User: What surface of the bacterial toxin RelE does this nanobody cover?

Target: MRPYLVRPTAAVDIARAYAWYERQRDGLGEEFLVENRAAMQAVVEAPTAYAVLHRQTRRALVRRFPYGLFFRLMDDVVVFVACFHTRRRPESWKRRG

Starting nanobody: QVQLVESGGGLVQAGGTLKLSCAASGSISSMDALAWYRQAPGKQRELVASIIVGGTTYYADSVKGRFTISKDNAENTLYLRMNSLKPEDTAVYYCKAFLILGGGSYSYWGQGTQVTVSS

The two are predicted to dock like this:
Amino acid sequence: MRPYLVRPTAAVDIARAYAWYERQRDGLGEEFLVENRAAMQAVVEAPTAYAVLHRQTRRALVRRFPYGLFFRLMDDVVVFVACFHTRRRPESWKRRG
Amino acid sequence: QVQLVESGGGLVQAGGTLKLSCAASGSISSMDALAWYRQAPGKQRELVASIIVGGTTYYADSVKGRFTISKDNAENTLYLRMNSLKPEDTAVYYCKAFLILGGGSYSYWGQGTQVTVSS
């Protein structure tokens, strides 16, 4: 399995999304975690299947939920840098470095 | 199958402190989410605090700065330390564990422990 990292800021993004959905309905945040995990696994398996959006940053969409999982491929390591709502402005994830 | 048993609830004066424990019958180190919920009479159950992927914690605004969620992987126990308790914190507190495996996902709930905060 290809190595990967989740940046602390991306982990916080995921936690905020989880909590927001869980407040809408018990278990909905858990459904988000399932789809987010599946998106992460797909990225780790084939990171170059996702187009570069800006510099070295690529995006995978989370199924069922309007979130993008942002990552970079650096020396065969996948680095997840953000997990933002798809309506969030690009400046937010570009600052993630 | 993981069983969860809460303890540490009780009657406490406003301003007081309680520490809730949730003992698990199996490993909690691999859980995708560990959480405390509470339900006051006549109200919907609400998320109080959680530990999720990478050890990231979340707190509801109503408890932020007063409550601390933690876990002990060696003892398979989740904790909620509650400081500066208020009458509005009165509720049954439940712990929950959530696990994602390749073939599905599993939720485990405790039976609940009563916390009563008197003015």

Reply: A mostly helical face, mixing hydrophobic patches with charged side chains. All structures and binding changes here are a model's predictions, not observations. Numbering runs sequentially along each chain, without an antibody scheme. Each candidate edits the parent, the best nanobody so far.

User: Do threonine 56 to methionine, tyrosine 58 to leucine and isoleucine 100 to glutamate hurt or help predicted binding?

Reply: They hurt badly, leaving no reliable pose. In the parent, Thr56 touches the target's Val12 and Ala15, Tyr58 its Ala19 and Arg23, and Ile100 its Leu33, Val34 and Arg37. Charge in that last, largely hydrophobic patch may be costly, but no edit is isolated.

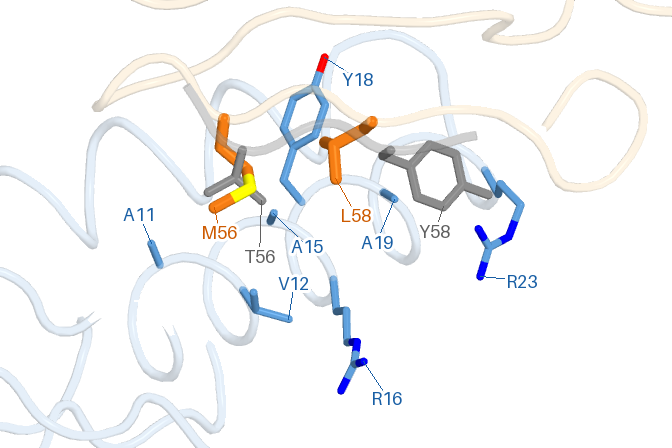
Threonine 56 to methionine and tyrosine 58 to leucine near target Ala15 and Arg23, with old side chains gray, new ones orange and target residues blue. These views use one predicted model apiece and draw its polar contacts as dashes; the text follows the consensus of the predictions, so the two can differ.

User: Is predicted binding lower or higher after serine 50 to aspartate and valine 53 to isoleucine?

Reply: Lower. In CDR2, Ile53 packs against the target's Ala11 and Val12, more than valine manages, while Asp50 only grazes Ala19. But the pose shifts, and despite new contacts elsewhere, binder Asp32 loses its salt bridge to target Arg37.

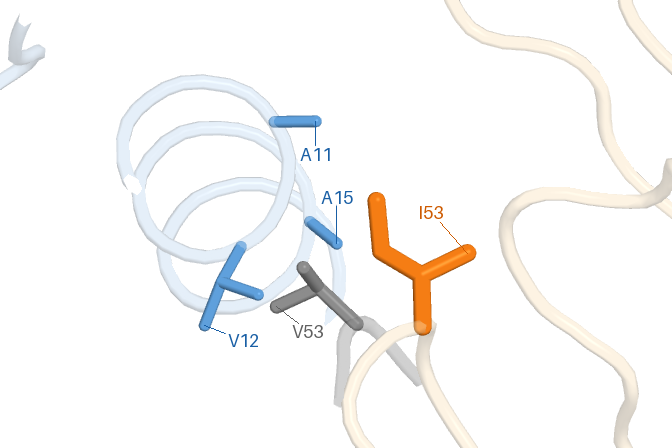
Valine 53 to isoleucine near target Ala11 and Val12, with the parent overlaid on the new pose.

User: Tell me what phenylalanine 98 to aspartate and serine 107 to threonine do to predicted affinity.

Reply: They lower it sharply, with no dependable pose. These CDR3 positions both meet the target's Glu30, Phe98 by packing and Ser107 by a hydrogen bond. Aspartate might repel it.

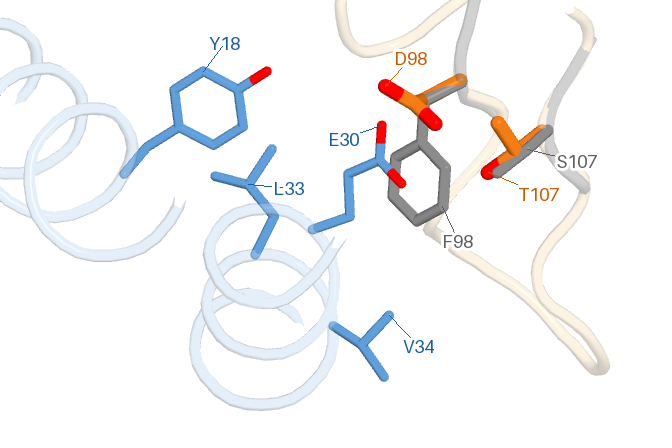
Phenylalanine 98 to aspartate and serine 107 to threonine, overlaid on the parent's pose near target Glu30 and Val34.

User: In the model, do aspartate 32 to glycine, serine 50 to lysine and serine 107 to glycine tighten or loosen the complex?

Reply: They loosen it greatly, and its arrangement becomes uncertain. The glycines remove the side chains bonding to target Arg37 and Glu30, while lysine adds bulk near its Tyr18. Any could contribute.

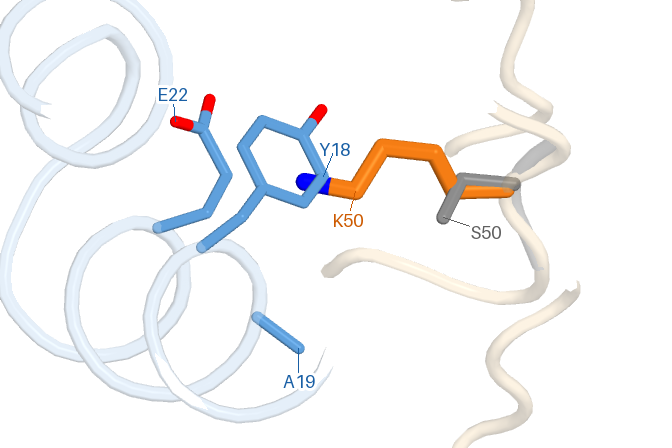
Serine 50 to lysine, overlaid on the parent's pose near target Tyr18 and Glu22.

User: Classify phenylalanine 98 to histidine, isoleucine 100 to phenylalanine and serine 107 to threonine: enhancing, neutral or detrimental?

Reply: Strongly detrimental to predicted affinity, with no trustworthy pose. Changing shape and polarity together may spoil CDR3's fit against the target's Glu30, Leu33 and Val34.

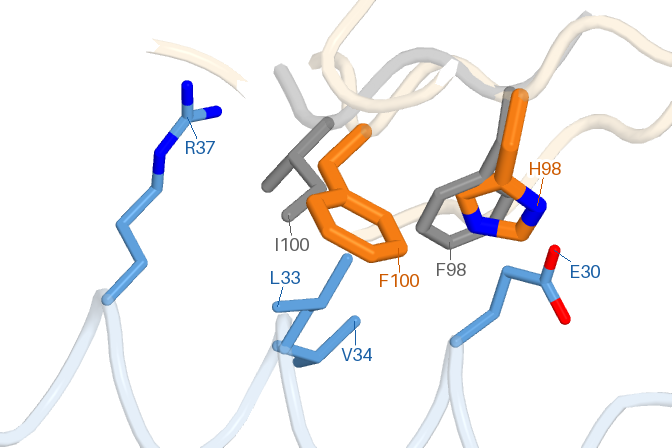
Phenylalanine 98 to histidine and isoleucine 100 to phenylalanine near target Leu33 and Val34.

User: Is threonine 56 to valine expected to increase affinity?

Reply: Yes, an increase is expected. Valine keeps contact with the target's Val12 and Ala15 and adds Ala11. Swapping a hydroxyl for a methyl probably suits this nonpolar patch. This becomes the parent.

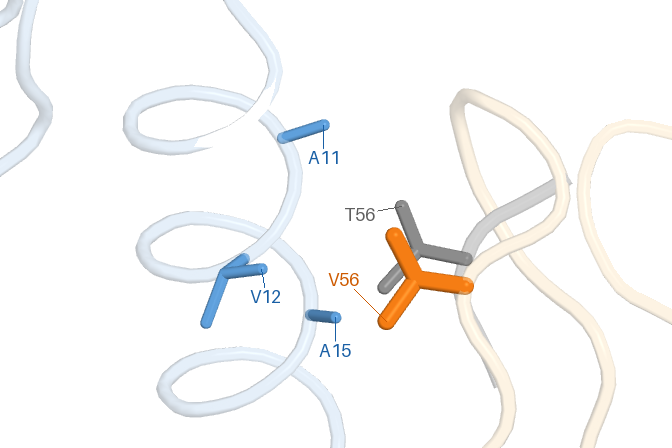
Threonine 56 to valine beside target Ala11, Val12 and Ala15.

User: Does serine 107 to aspartate hurt or help?

Reply: It hurts predicted binding severely, and no convincing pose remains. A hydroxyl that bonds to the target's Glu30 becomes a carboxylate, which probably repels it.

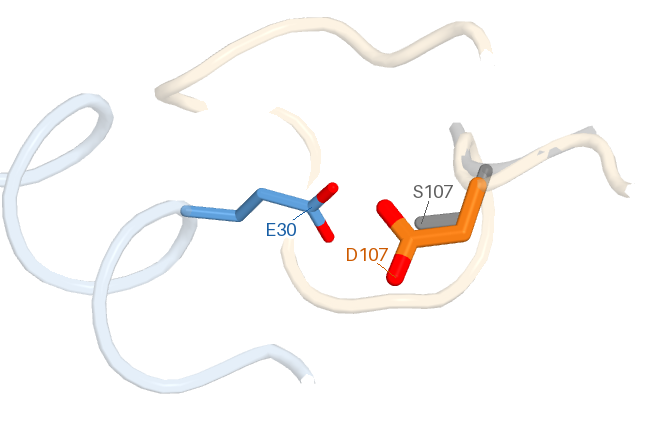
Serine 107 to aspartate, overlaid on the parent's pose beside target Glu30.

User: Is predicted binding lower or higher after lysine 96 to glutamate?

Reply: Much lower, with the pose unresolved. In CDR3, Lys96 forms a salt bridge with the target's Glu30, so reversing its charge likely turns attraction into repulsion.

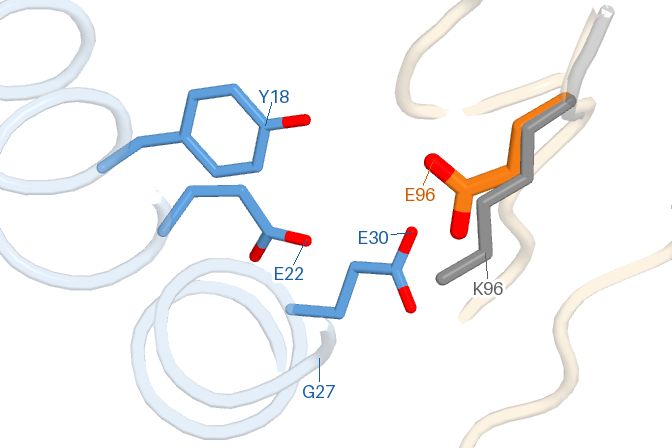
Lysine 96 to glutamate, overlaid on the parent's pose near target Glu22 and Glu30.

User: What do isoleucine 52 to valine, phenylalanine 98 to tyrosine and serine 105 to glutamine do to affinity?

Reply: They lower it steeply in the model, which finds no secure pose. The parent's Ile52 rests on target Ala15 and Tyr18, Phe98 on Glu30, Leu33 and Val34, and Ser105 just brushes Val34. These contacts don't identify the cause.

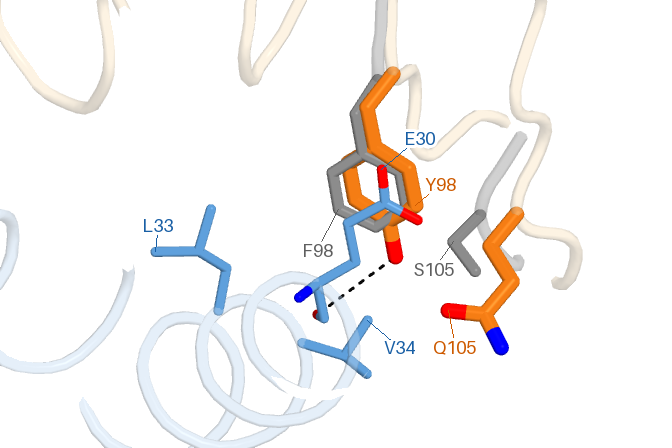
Phenylalanine 98 to tyrosine and serine 105 to glutamine near target Glu30 and Val34.

User: Do alanine 33 to valine and isoleucine 52 to valine tighten or loosen the modelled complex?

Reply: They tighten it, giving a new parent. In CDR1, Val33 packs against the target's Tyr18, which alanine only skims, and Val52 retains its Ala15 and Tyr18 contacts. CDR3 loses some packing. Neither edit earns sole credit, but Val52 is evidently tolerated here.

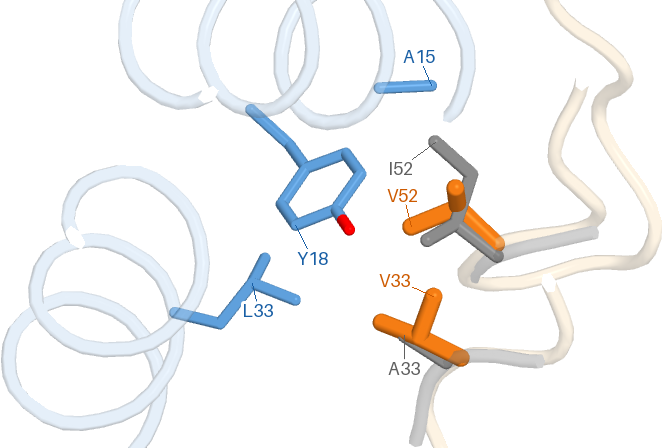
Alanine 33 to valine and isoleucine 52 to valine near target Ala15 and Tyr18.

User: How would you classify aspartate 32 to glutamate with valine 56 to alanine?

Reply: Detrimental to predicted affinity. Glu32 keeps the bridge to target Arg37 and reaches its Leu33, but the smaller Ala56 loses its Ala15. Packing on target Tyr18 and Glu22 also thins, perhaps outweighing the gains.

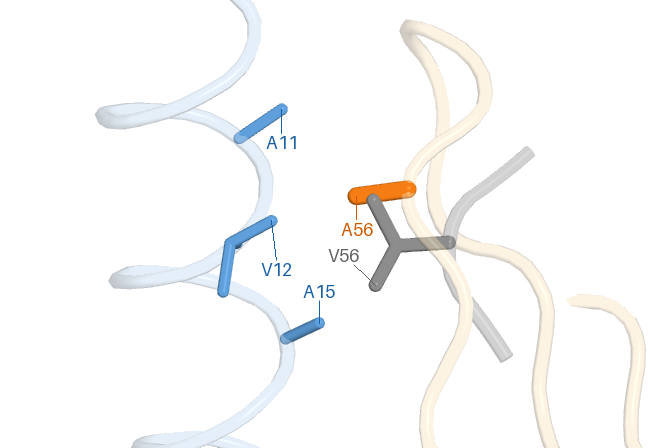
Valine 56 to alanine beside target Ala11, Val12 and Ala15.

User: Is tyrosine 58 to tryptophan expected to increase affinity?

Reply: Yes, and it is carried forward. Tryptophan keeps the target's Ala19 and trades a hydrogen bond to its Arg23 for packing. The broad ring may position that arginine, which gains a salt bridge to framework Glu46 and a backbone hydrogen bond with the binder's Leu47.

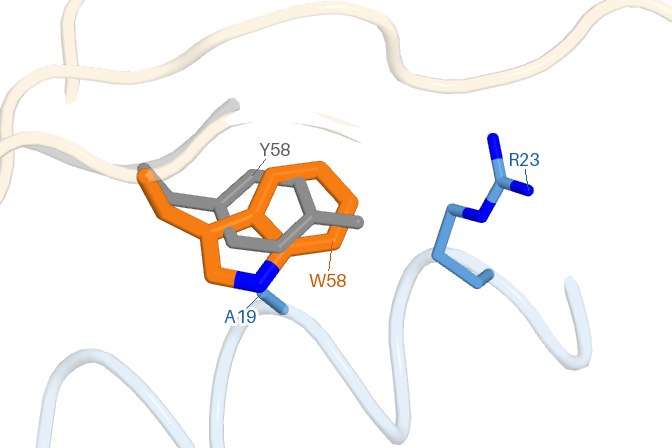
Tyrosine 58 to tryptophan beside target Ala19 and Arg23.

User: Does lysine 96 to phenylalanine hurt or help predicted binding?

Reply: It hurts greatly. The bridge to target Glu30 disappears, and Phe96 meets its Tyr18 in a different pose. Together with the glutamate result, this suggests the positive charge matters.

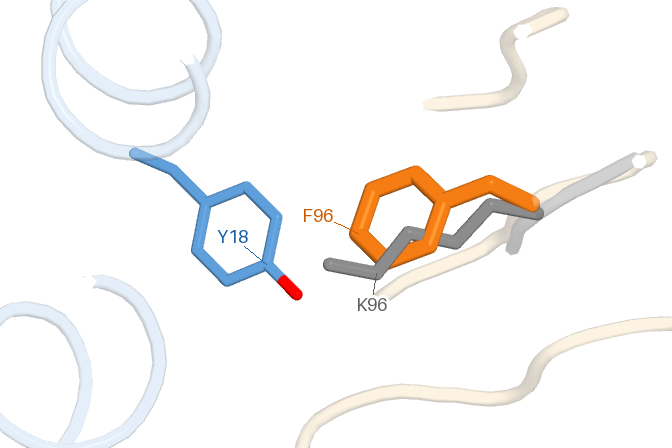
Lysine 96 to phenylalanine near target Tyr18, with the parent overlaid on the new pose.

User: Is predicted binding lower or higher after aspartate 32 to proline?

Reply: Far lower. The nanobody docks differently, with Pro32 against target Ala15. Proline cannot form the salt bridge with target Arg37 and may also distort CDR1.

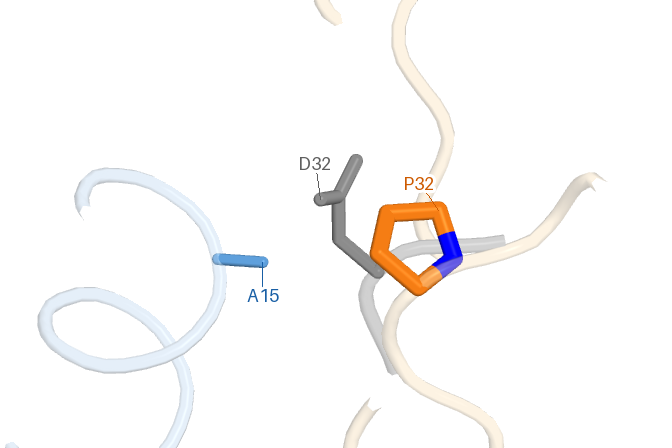
Aspartate 32 to proline near target Ala15, with the parent overlaid on the new pose.

User: Tell me what valine 33 to alanine, valine 53 to methionine and glycine 55 to aspartate do to predicted affinity.

Reply: They raise it, and this becomes the parent. Met53 keeps the target's Ala11 and Ile14 and extends to its strand residue Val6. Ala33 still packs against target Tyr18, position 55 makes no lasting contact either way, and CDR3 regains some packing. Methionine's reach is a plausible but unisolated cause.

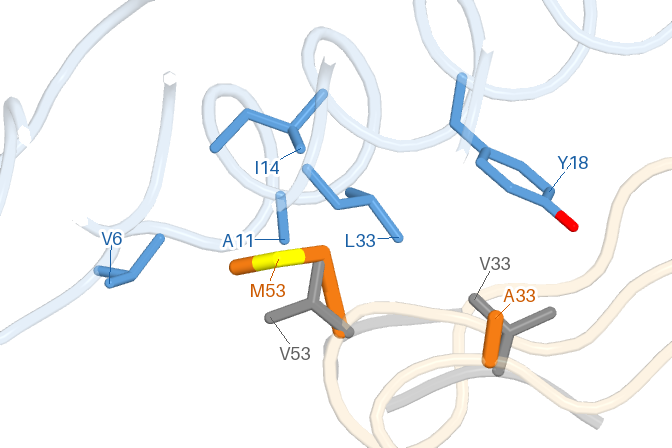
Valine 33 to alanine and valine 53 to methionine near target Val6, Ile14 and Tyr18.

User: Does tryptophan 58 to tyrosine tighten or loosen the modelled complex?

Reply: It loosens it. Tyrosine restores its hydrogen bond to target Arg23, but the bonds from binder Glu46 and Leu47 vanish, supporting the idea that tryptophan organizes them.

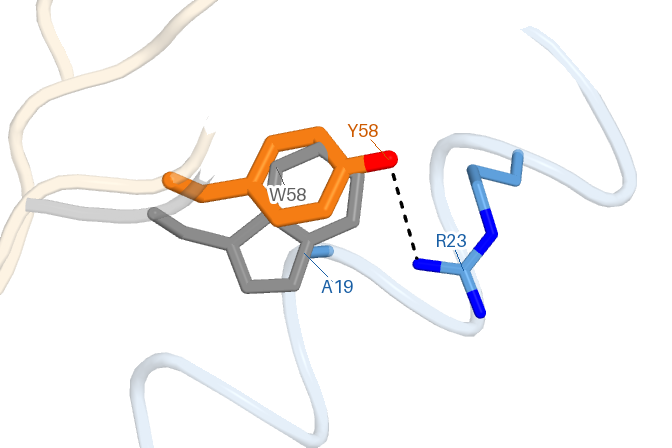
Tryptophan 58 to tyrosine beside target Ala19 and Arg23.

User: Which design comes out best?

Reply: The one carrying Val52, Met53, Asp55, Val56 and Trp58, all in CDR2. Its interface is confidently modelled, and its predicted binding far exceeds the start's.

Final nanobody: QVQLVESGGGLVQAGGTLKLSCAASGSISSMDALAWYRQAPGKQRELVASIVMGDVTWYADSVKGRFTISKDNAENTLYLRMNSLKPEDTAVYYCKAFLILGGGSYSYWGQGTQVTVSS

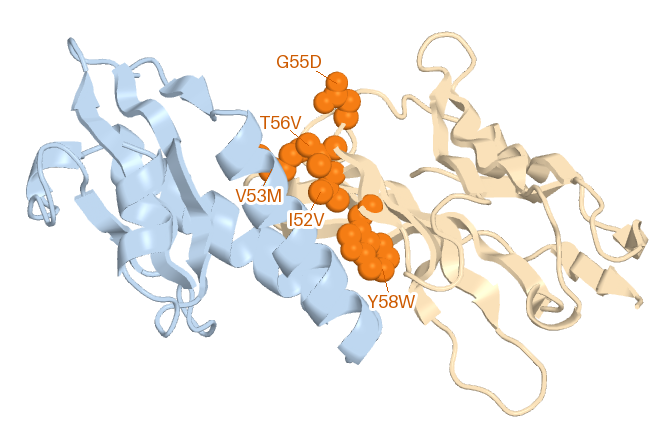
The final complex, target pale blue and binder pale orange, with side chains that differ from the start as orange spheres.

User: What does this target want from a binder?

Reply: The predictions favor nonpolar side chains at binder positions 52, 53 and 56, covering the target's Val6, Ala11, Val12, Ile14, Ala15 and Tyr18, with tryptophan at 58 against its Arg23. Phe98 and Ile100 cover the patch around target Val34, though neither is varied alone.

They also favor complementary polar partners: an acid at 32 for target Arg37, Lys96 and Ser107 for its Glu30, and framework Tyr37, Arg45 and Glu46 for its Glu22, Asp26 and Arg23, respectively. Avoid acids facing target Glu30, and avoid trading the salt bridges at binder positions 32 and 96 for hydrophobic side chains.